# Side-chain swaps in a minibinder against ORF16

The target is ORF16 from Nitrosopumilaceae spindle-shaped virus.

Target sequence: MTYFETLLNEVSTGHFNANYKLIVICKLSSSPNFTETKENLAIELSQNNKDKPHPYFMTHNTVFDVLSKRLGLVEKIDNSYKLAGKLTPDQVKEIKKACKSKMETMA

Starting binder: GLSLEDLILIFRAIRRINKYLDKNAPPGDKVALSIFDDLIELSAKVEEEYVKVKGLPASEEEFKRQVFG

All structures and binding changes here are computational predictions, not experimental observations.

## Helix 2 and its neighbours

Round 1 swaps binder Ser43 to Asp, Ala44 to Phe and Glu60 to Asp. Predicted binding is greatly reduced. Ser43 hydrogen-bonds to target Thr59, whereas Asp43 bonds to the backbone of target Thr62. Phe44 reaches more hydrophobic surface but loses alanine's backbone hydrogen bond to target Thr59, and Asp60 keeps the salt bridge to target Lys38. Disturbed bonding around the threonine may be the cost. The starting design remains the parent.

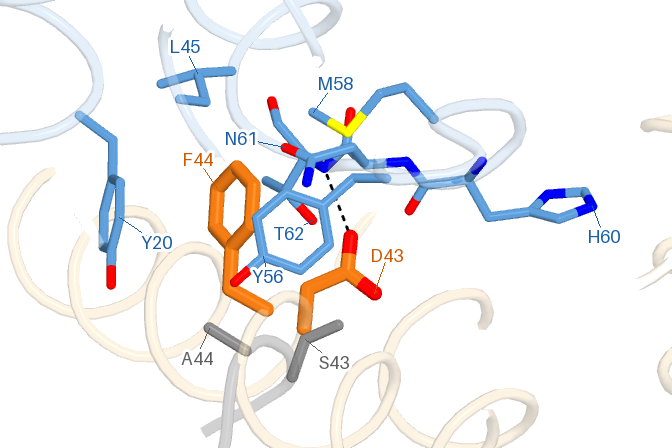
Ala44 to Phe and Ser43 to Asp, with old side chains gray, new ones orange and target residues, including Tyr20, Tyr56 and Thr62, blue. Only one of the repeated predictions is pictured each time, with dashes for its possible hydrogen bonds; the discussion ignores those that don't recur across predictions.

Round 2 changes Asp37 to His, Ser43 to Val and Ala44 to Met, and comes out behind in the prediction. His37 replaces a salt bridge to target Lys21 with a hydrogen bond, and Val43 has no hydroxyl to offer target Thr59. These polar losses may outweigh the new contact between Met44 and target Tyr20.

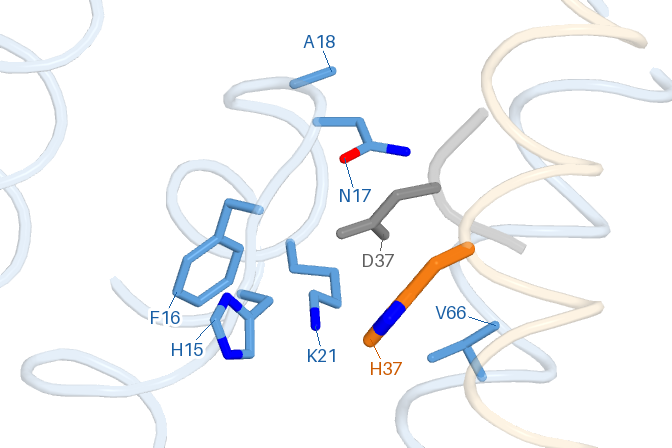
Asp37 to His beside target Asn17 and Lys21.

Round 3 combines Leu21 to Glu, Glu41 to Gln, Glu47 to Gln and Leu56 to Tyr. The calculation strongly disfavors it. In the parent, Glu47 pairs with target Lys52 and hydrogen-bonds to the target backbone from Phe57 to Thr59. A neutral amide probably suits that site less well, but the variant cannot be placed reliably, so its contacts are unknown.

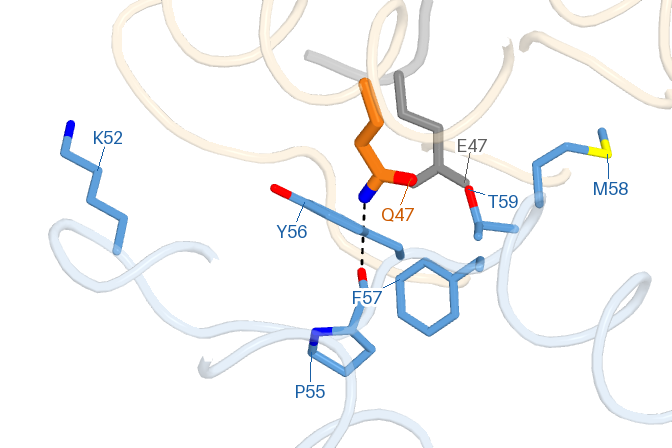
Glu47 to Gln with target Lys52, Phe57, Met58 and Thr59.

Round 4 swaps Glu47 to Asp alone, and the modelled interface deteriorates sharply. Aspartate still bonds to target Thr59 but loses the Lys52 salt bridge, the backbone bonds to target Phe57 and Met58, and the packing along that stretch. Since the charge is the same, reach appears to matter.

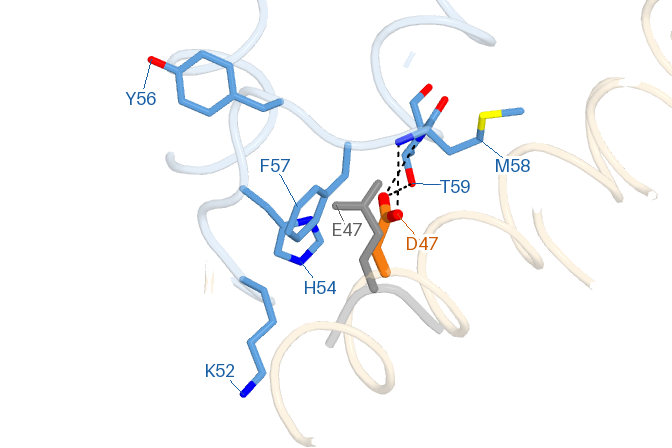
Glu47 to Asp facing target Lys52 and Tyr56 through Thr59.

Round 5 takes Asp37 to Met, Ile40 to Leu, Glu47 to Ala and Glu60 to Gln. The set is predicted to be highly deleterious. No dependable bound structure emerges, though the swaps remove the carboxylates that pair with target Lys21, Lys52 and Lys38, a plausible cause.

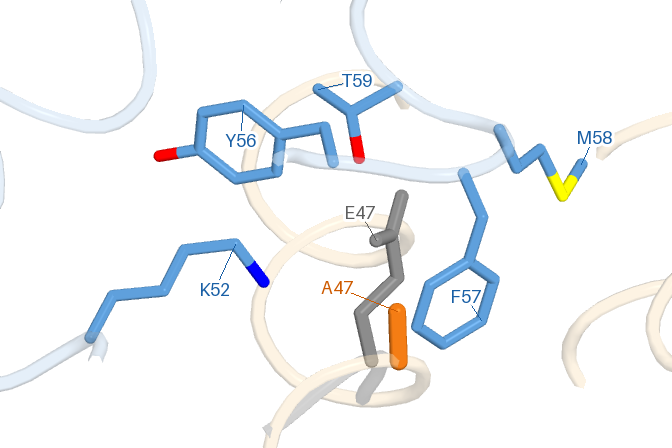
Glu47 to Ala, laid onto the parent's pose, near target Lys52, Phe57 and Thr59.

## Helices 1 and 2 and the loops

Round 6 swaps Phe36 to Leu. Predicted binding is improved, and this becomes the parent. Both side chains rest against target Val66 and Arg70, while binder Asp22 loses its salt bridge to that arginine. Leucine may fit more comfortably, but the contacts do not explain the gain.

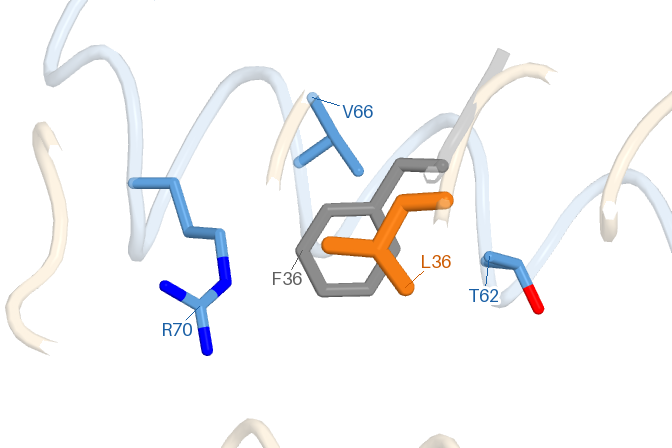
Phe36 to Leu beside target Thr62, Val66 and Arg70.

Round 7 brings Asn18 to Lys, Gly28 to Lys and Glu48 to Asp, and comes out ahead in the prediction. Where Asn18 only grazes target Thr62, the longer Lys18 lies against it and pairs with target Asp65. Lys28 reaches target Leu71, and the hydrogen bond from position 48 moves from target Asn49 to His54. Any of these could help, and all three swaps carry forward.

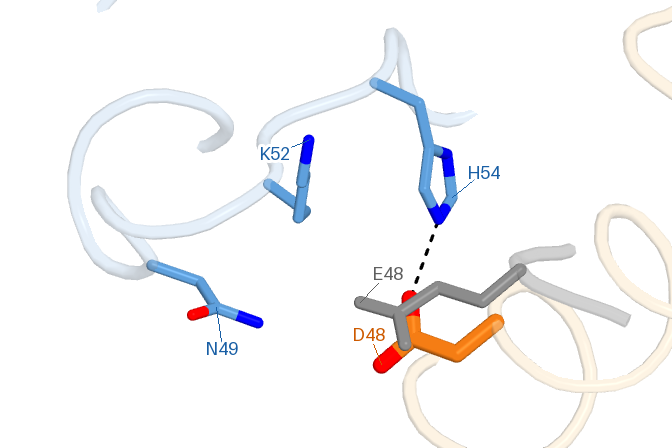
Glu48 to Asp near target Asn49, Lys52 and His54.

Round 8 changes Pro27 to Glu, Ile40 to Met, Ser43 to Tyr and Leu56 to Phe. The modelled interface deteriorates markedly. Met40 extends its packing to target Lys21 and Val66, but Tyr43 gives up serine's hydrogen bond to target Thr59. Glu27 keeps proline's contacts, and Phe56 shifts from target Phe57 toward His54. Added bulk may be a poor trade for that hydrogen bond.

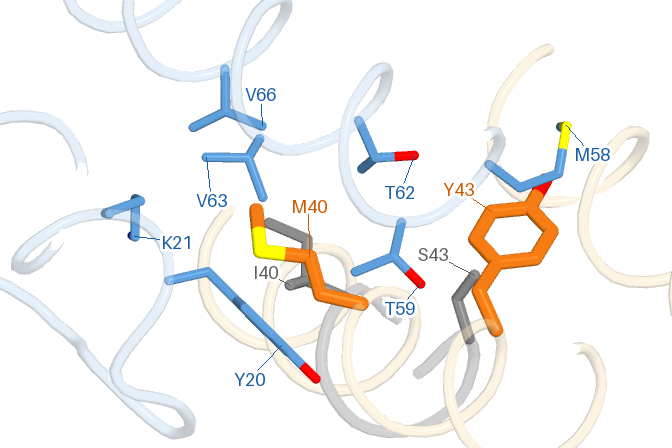
Ile40 to Met and Ser43 to Tyr with target Tyr20, Met58, Thr59 and Val66.

Round 9 tries Lys18 to Glu, Pro26 to Lys, Glu41 to Phe and Asp48 to Glu. Predicted binding is reduced. Glu18 forfeits the salt bridge to target Asp65, and Glu48 brings its negative charge close to target Asp51. Contacts at the other two positions change little, so electrostatics is a likely explanation.

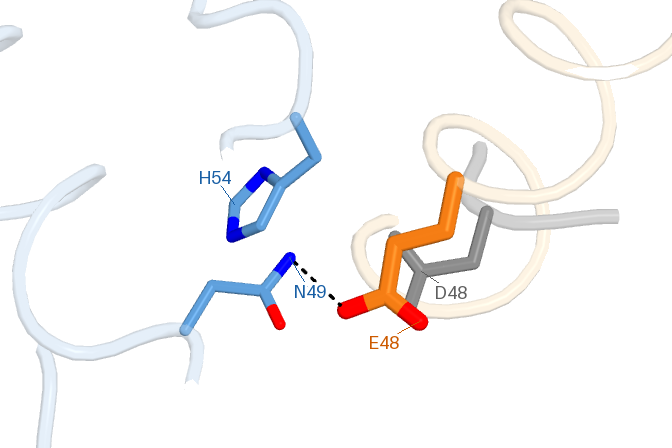
Asp48 to Glu beside target Asn49 and His54.

Round 10, Ala58 to Lys, is predicted to be neutral. Neither residue at this binder loop position makes lasting contact with the target, and the parent keeps alanine.

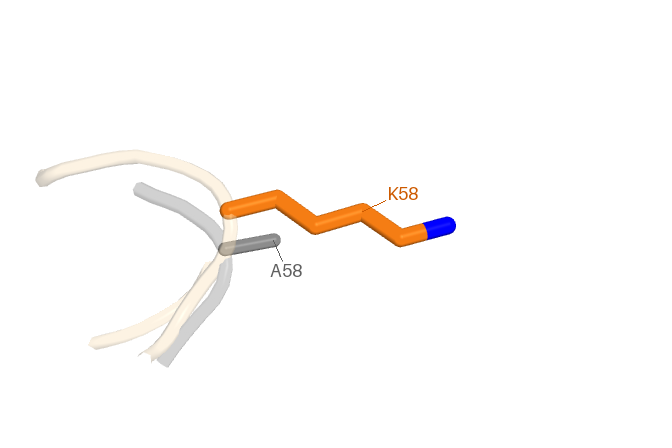
Ala58 to Lys, with no target residue close enough to draw.

Round 11 swaps Tyr20 to Phe, Glu41 to Val, Leu56 to Asp and Lys64 to Glu. The calculation favors the set, which becomes the parent. Val41 settles against target Asn17, which glutamate only brushes, while Asp56 keeps target Pro55 and releases Phe57. Binder positions 20 and 64 stay off the interface. Binder Lys18 loses its salt bridge, but it, Ser43 and Asp48 gain hydrogen bonds to target Thr62, Thr59 and Tyr56, respectively, so the benefit may be partly indirect.

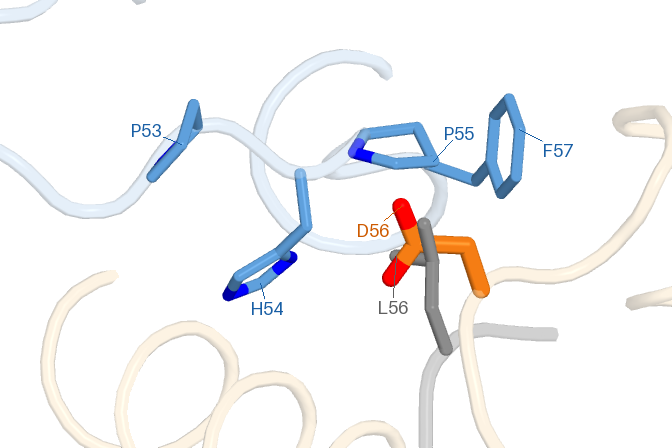
Leu56 to Asp near target His54, Pro55 and Phe57.

## The surfaces around target Met58 and Arg70

Round 12 combines Glu47 to Leu, Asp48 to Tyr and Phe63 to Val, and falls far behind in the prediction. The variant's placement is too uncertain to read contacts from. Leucine cannot reproduce Glu47's hydrogen bonds, however, and valine offers less surface than phenylalanine to target Phe57.

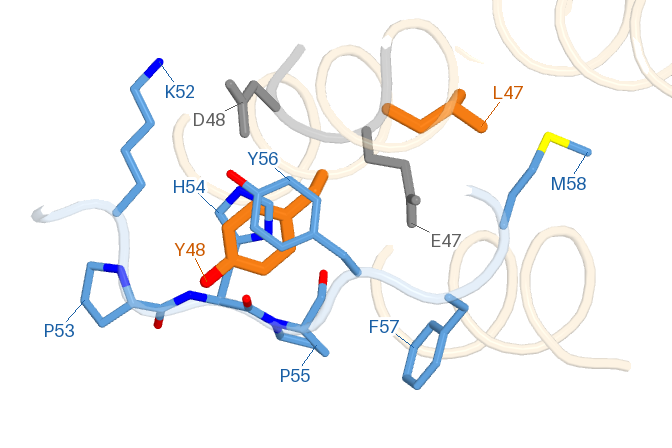
Asp48 to Tyr and Glu47 to Leu, laid onto the parent's pose, with target His54, Tyr56 and Phe57.

Round 13 returns Lys18 to Asn, Lys28 to Gly, Leu36 to Phe and Asp56 to Leu. Predicted binding drops steeply. Asn18 loses the hydrogen bond to target Thr62, and Gly28 bonds to the backbone of target Arg70 but no longer touches target Leu71. The result agrees with the earlier gains without showing which reversal costs most.

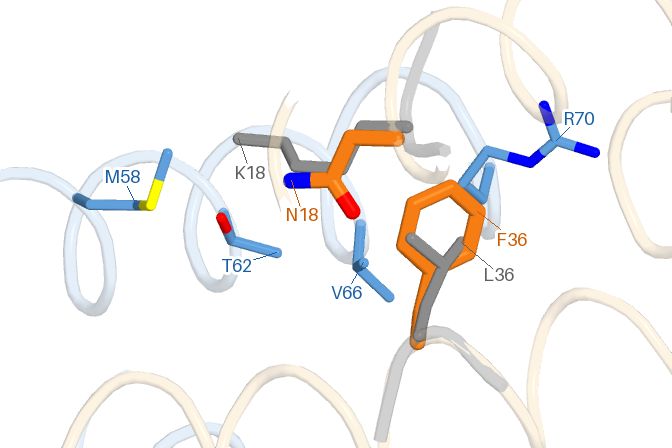
Leu36 to Phe and Lys18 to Asn beside target Thr62, Val66 and Arg70.

Round 14 swaps only Phe11 to Ala, which is strongly disfavored by the calculation. Alanine still touches target Met58, but a methyl group can cover much less of a methionine than an aromatic ring can. Lost burial, or weaker support within the binder, could explain the penalty.

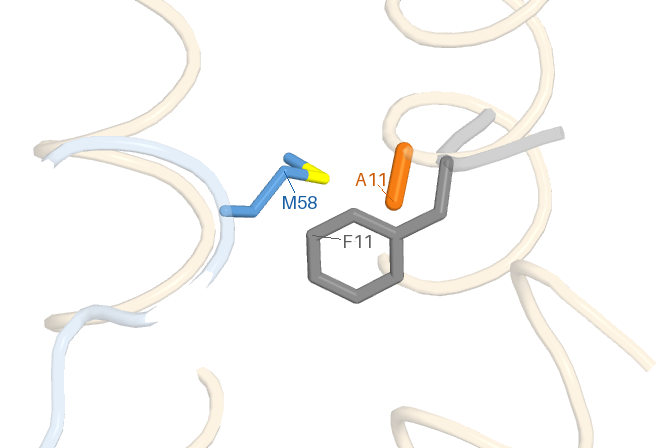
Phe11 to Ala next to target Met58.

Round 15 changes Leu33 to Gln, Leu36 to Asp, Glu47 to Val and Phe63 to Ile. The modelled interface deteriorates severely, and the binder shifts on the target. Val47 retains only packing with target Met58, Ile63 leaves target Phe57, and Gln33 merely skims target Arg70 and Leu71. Asp36 gains a salt bridge to target Arg70, apparently too little to compensate.

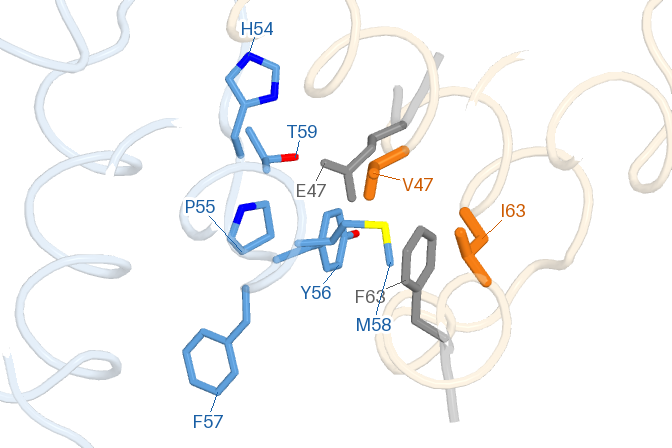
Glu47 to Val and Phe63 to Ile with target Tyr56 through Thr59.

Round 16 takes Ala25 to Tyr, Asp29 to Ser, Leu36 to Tyr and Ser43 to Ala. Predicted binding is much reduced. Tyr36 spreads onto target Thr62 and Asp65, while Ala43 loses serine's hydrogen bonds to target Thr59. Positions 25 and 29 make little or no contact, so the larger ring and the missing serine hydroxyl are the likelier causes.

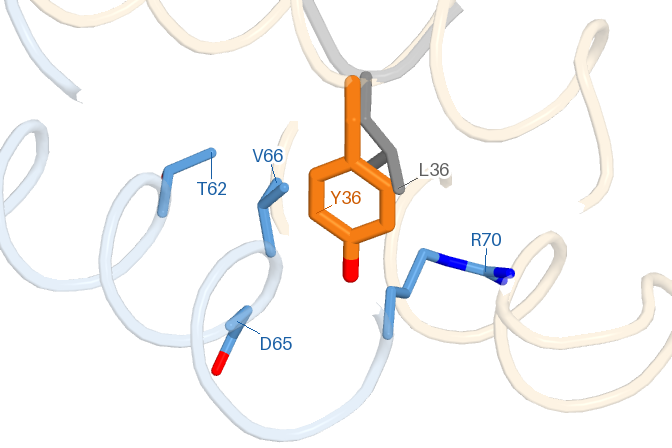
Leu36 to Tyr among target Thr62, Asp65, Val66 and Arg70.

Round 17 swaps Ala32 to Tyr and is predicted to be strongly deleterious. Alanine lightly touches target Arg70, whereas tyrosine finds no stable partner, and a backbone hydrogen bond to that arginine passes from binder Pro27 to Ala25. These small changes do not explain so large a loss.

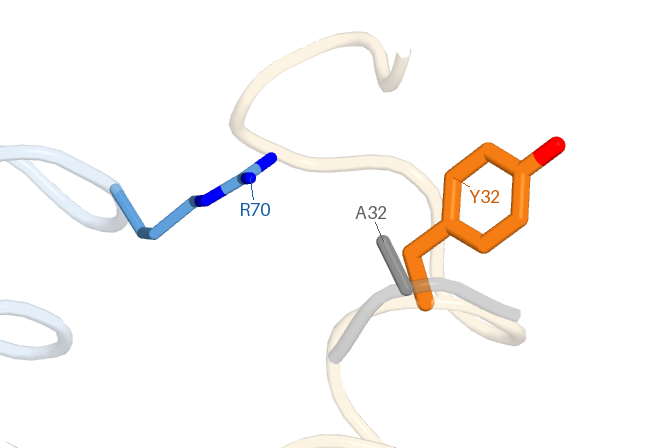
Ala32 to Tyr near target Arg70.

## The whole interface

The best design is the parent from round 11, which carries the swaps of rounds 6, 7 and 11. It comes out far ahead of the start in the prediction, with a confidently modelled interface.

Final binder: GLSLEDLILIFRAIRRIKKFLDKNAPPKDKVALSILDDLIVLSAKVEDEYVKVKGDPASEEEFERQVFG

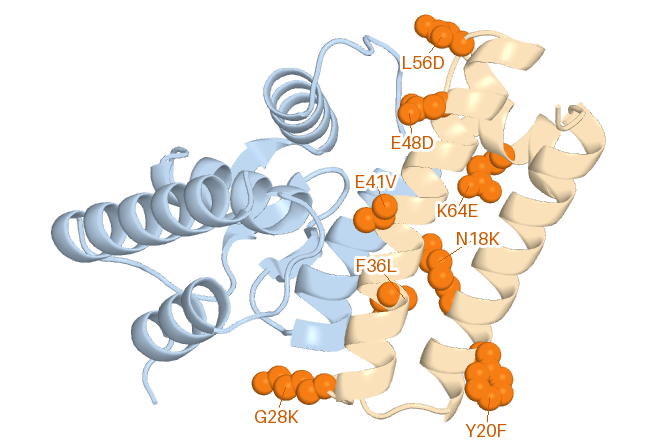
The final complex, with the target pale blue, the binder pale orange and side chains that differ from the start as orange spheres.

The predictions favor glutamate at binder position 47, apparently for a carboxylate long enough to reach the target backbone from Phe57 to Thr59. Every variant lacking it fares far worse, although only aspartate is tested alone. Small residues seem preferred nearby, Ser43 and Ala44 against target Thr59, though that evidence comes from combined swaps.

The favored design covers target Met58 with Phe11 and target Phe57 with Phe63. Its Ile40 sits against target Tyr20 and Val63, and leucine is preferred over phenylalanine at position 36, against target Val66 and Arg70. Around the edge, Asp37 and Glu60 pair with target lysines, while Lys18, Lys28, Val41, Asp48 and Asp56 are supported only as members of groups.

The calculations argue against shortening Glu47, trimming Phe11 to alanine and putting tyrosine at position 32. Less directly, they disfavor neutralizing Glu47, replacing Ser43 and placing acidic side chains close to target Asp51 or Asp65. A larger side chain that touches more of the target does not by itself mean better predicted binding.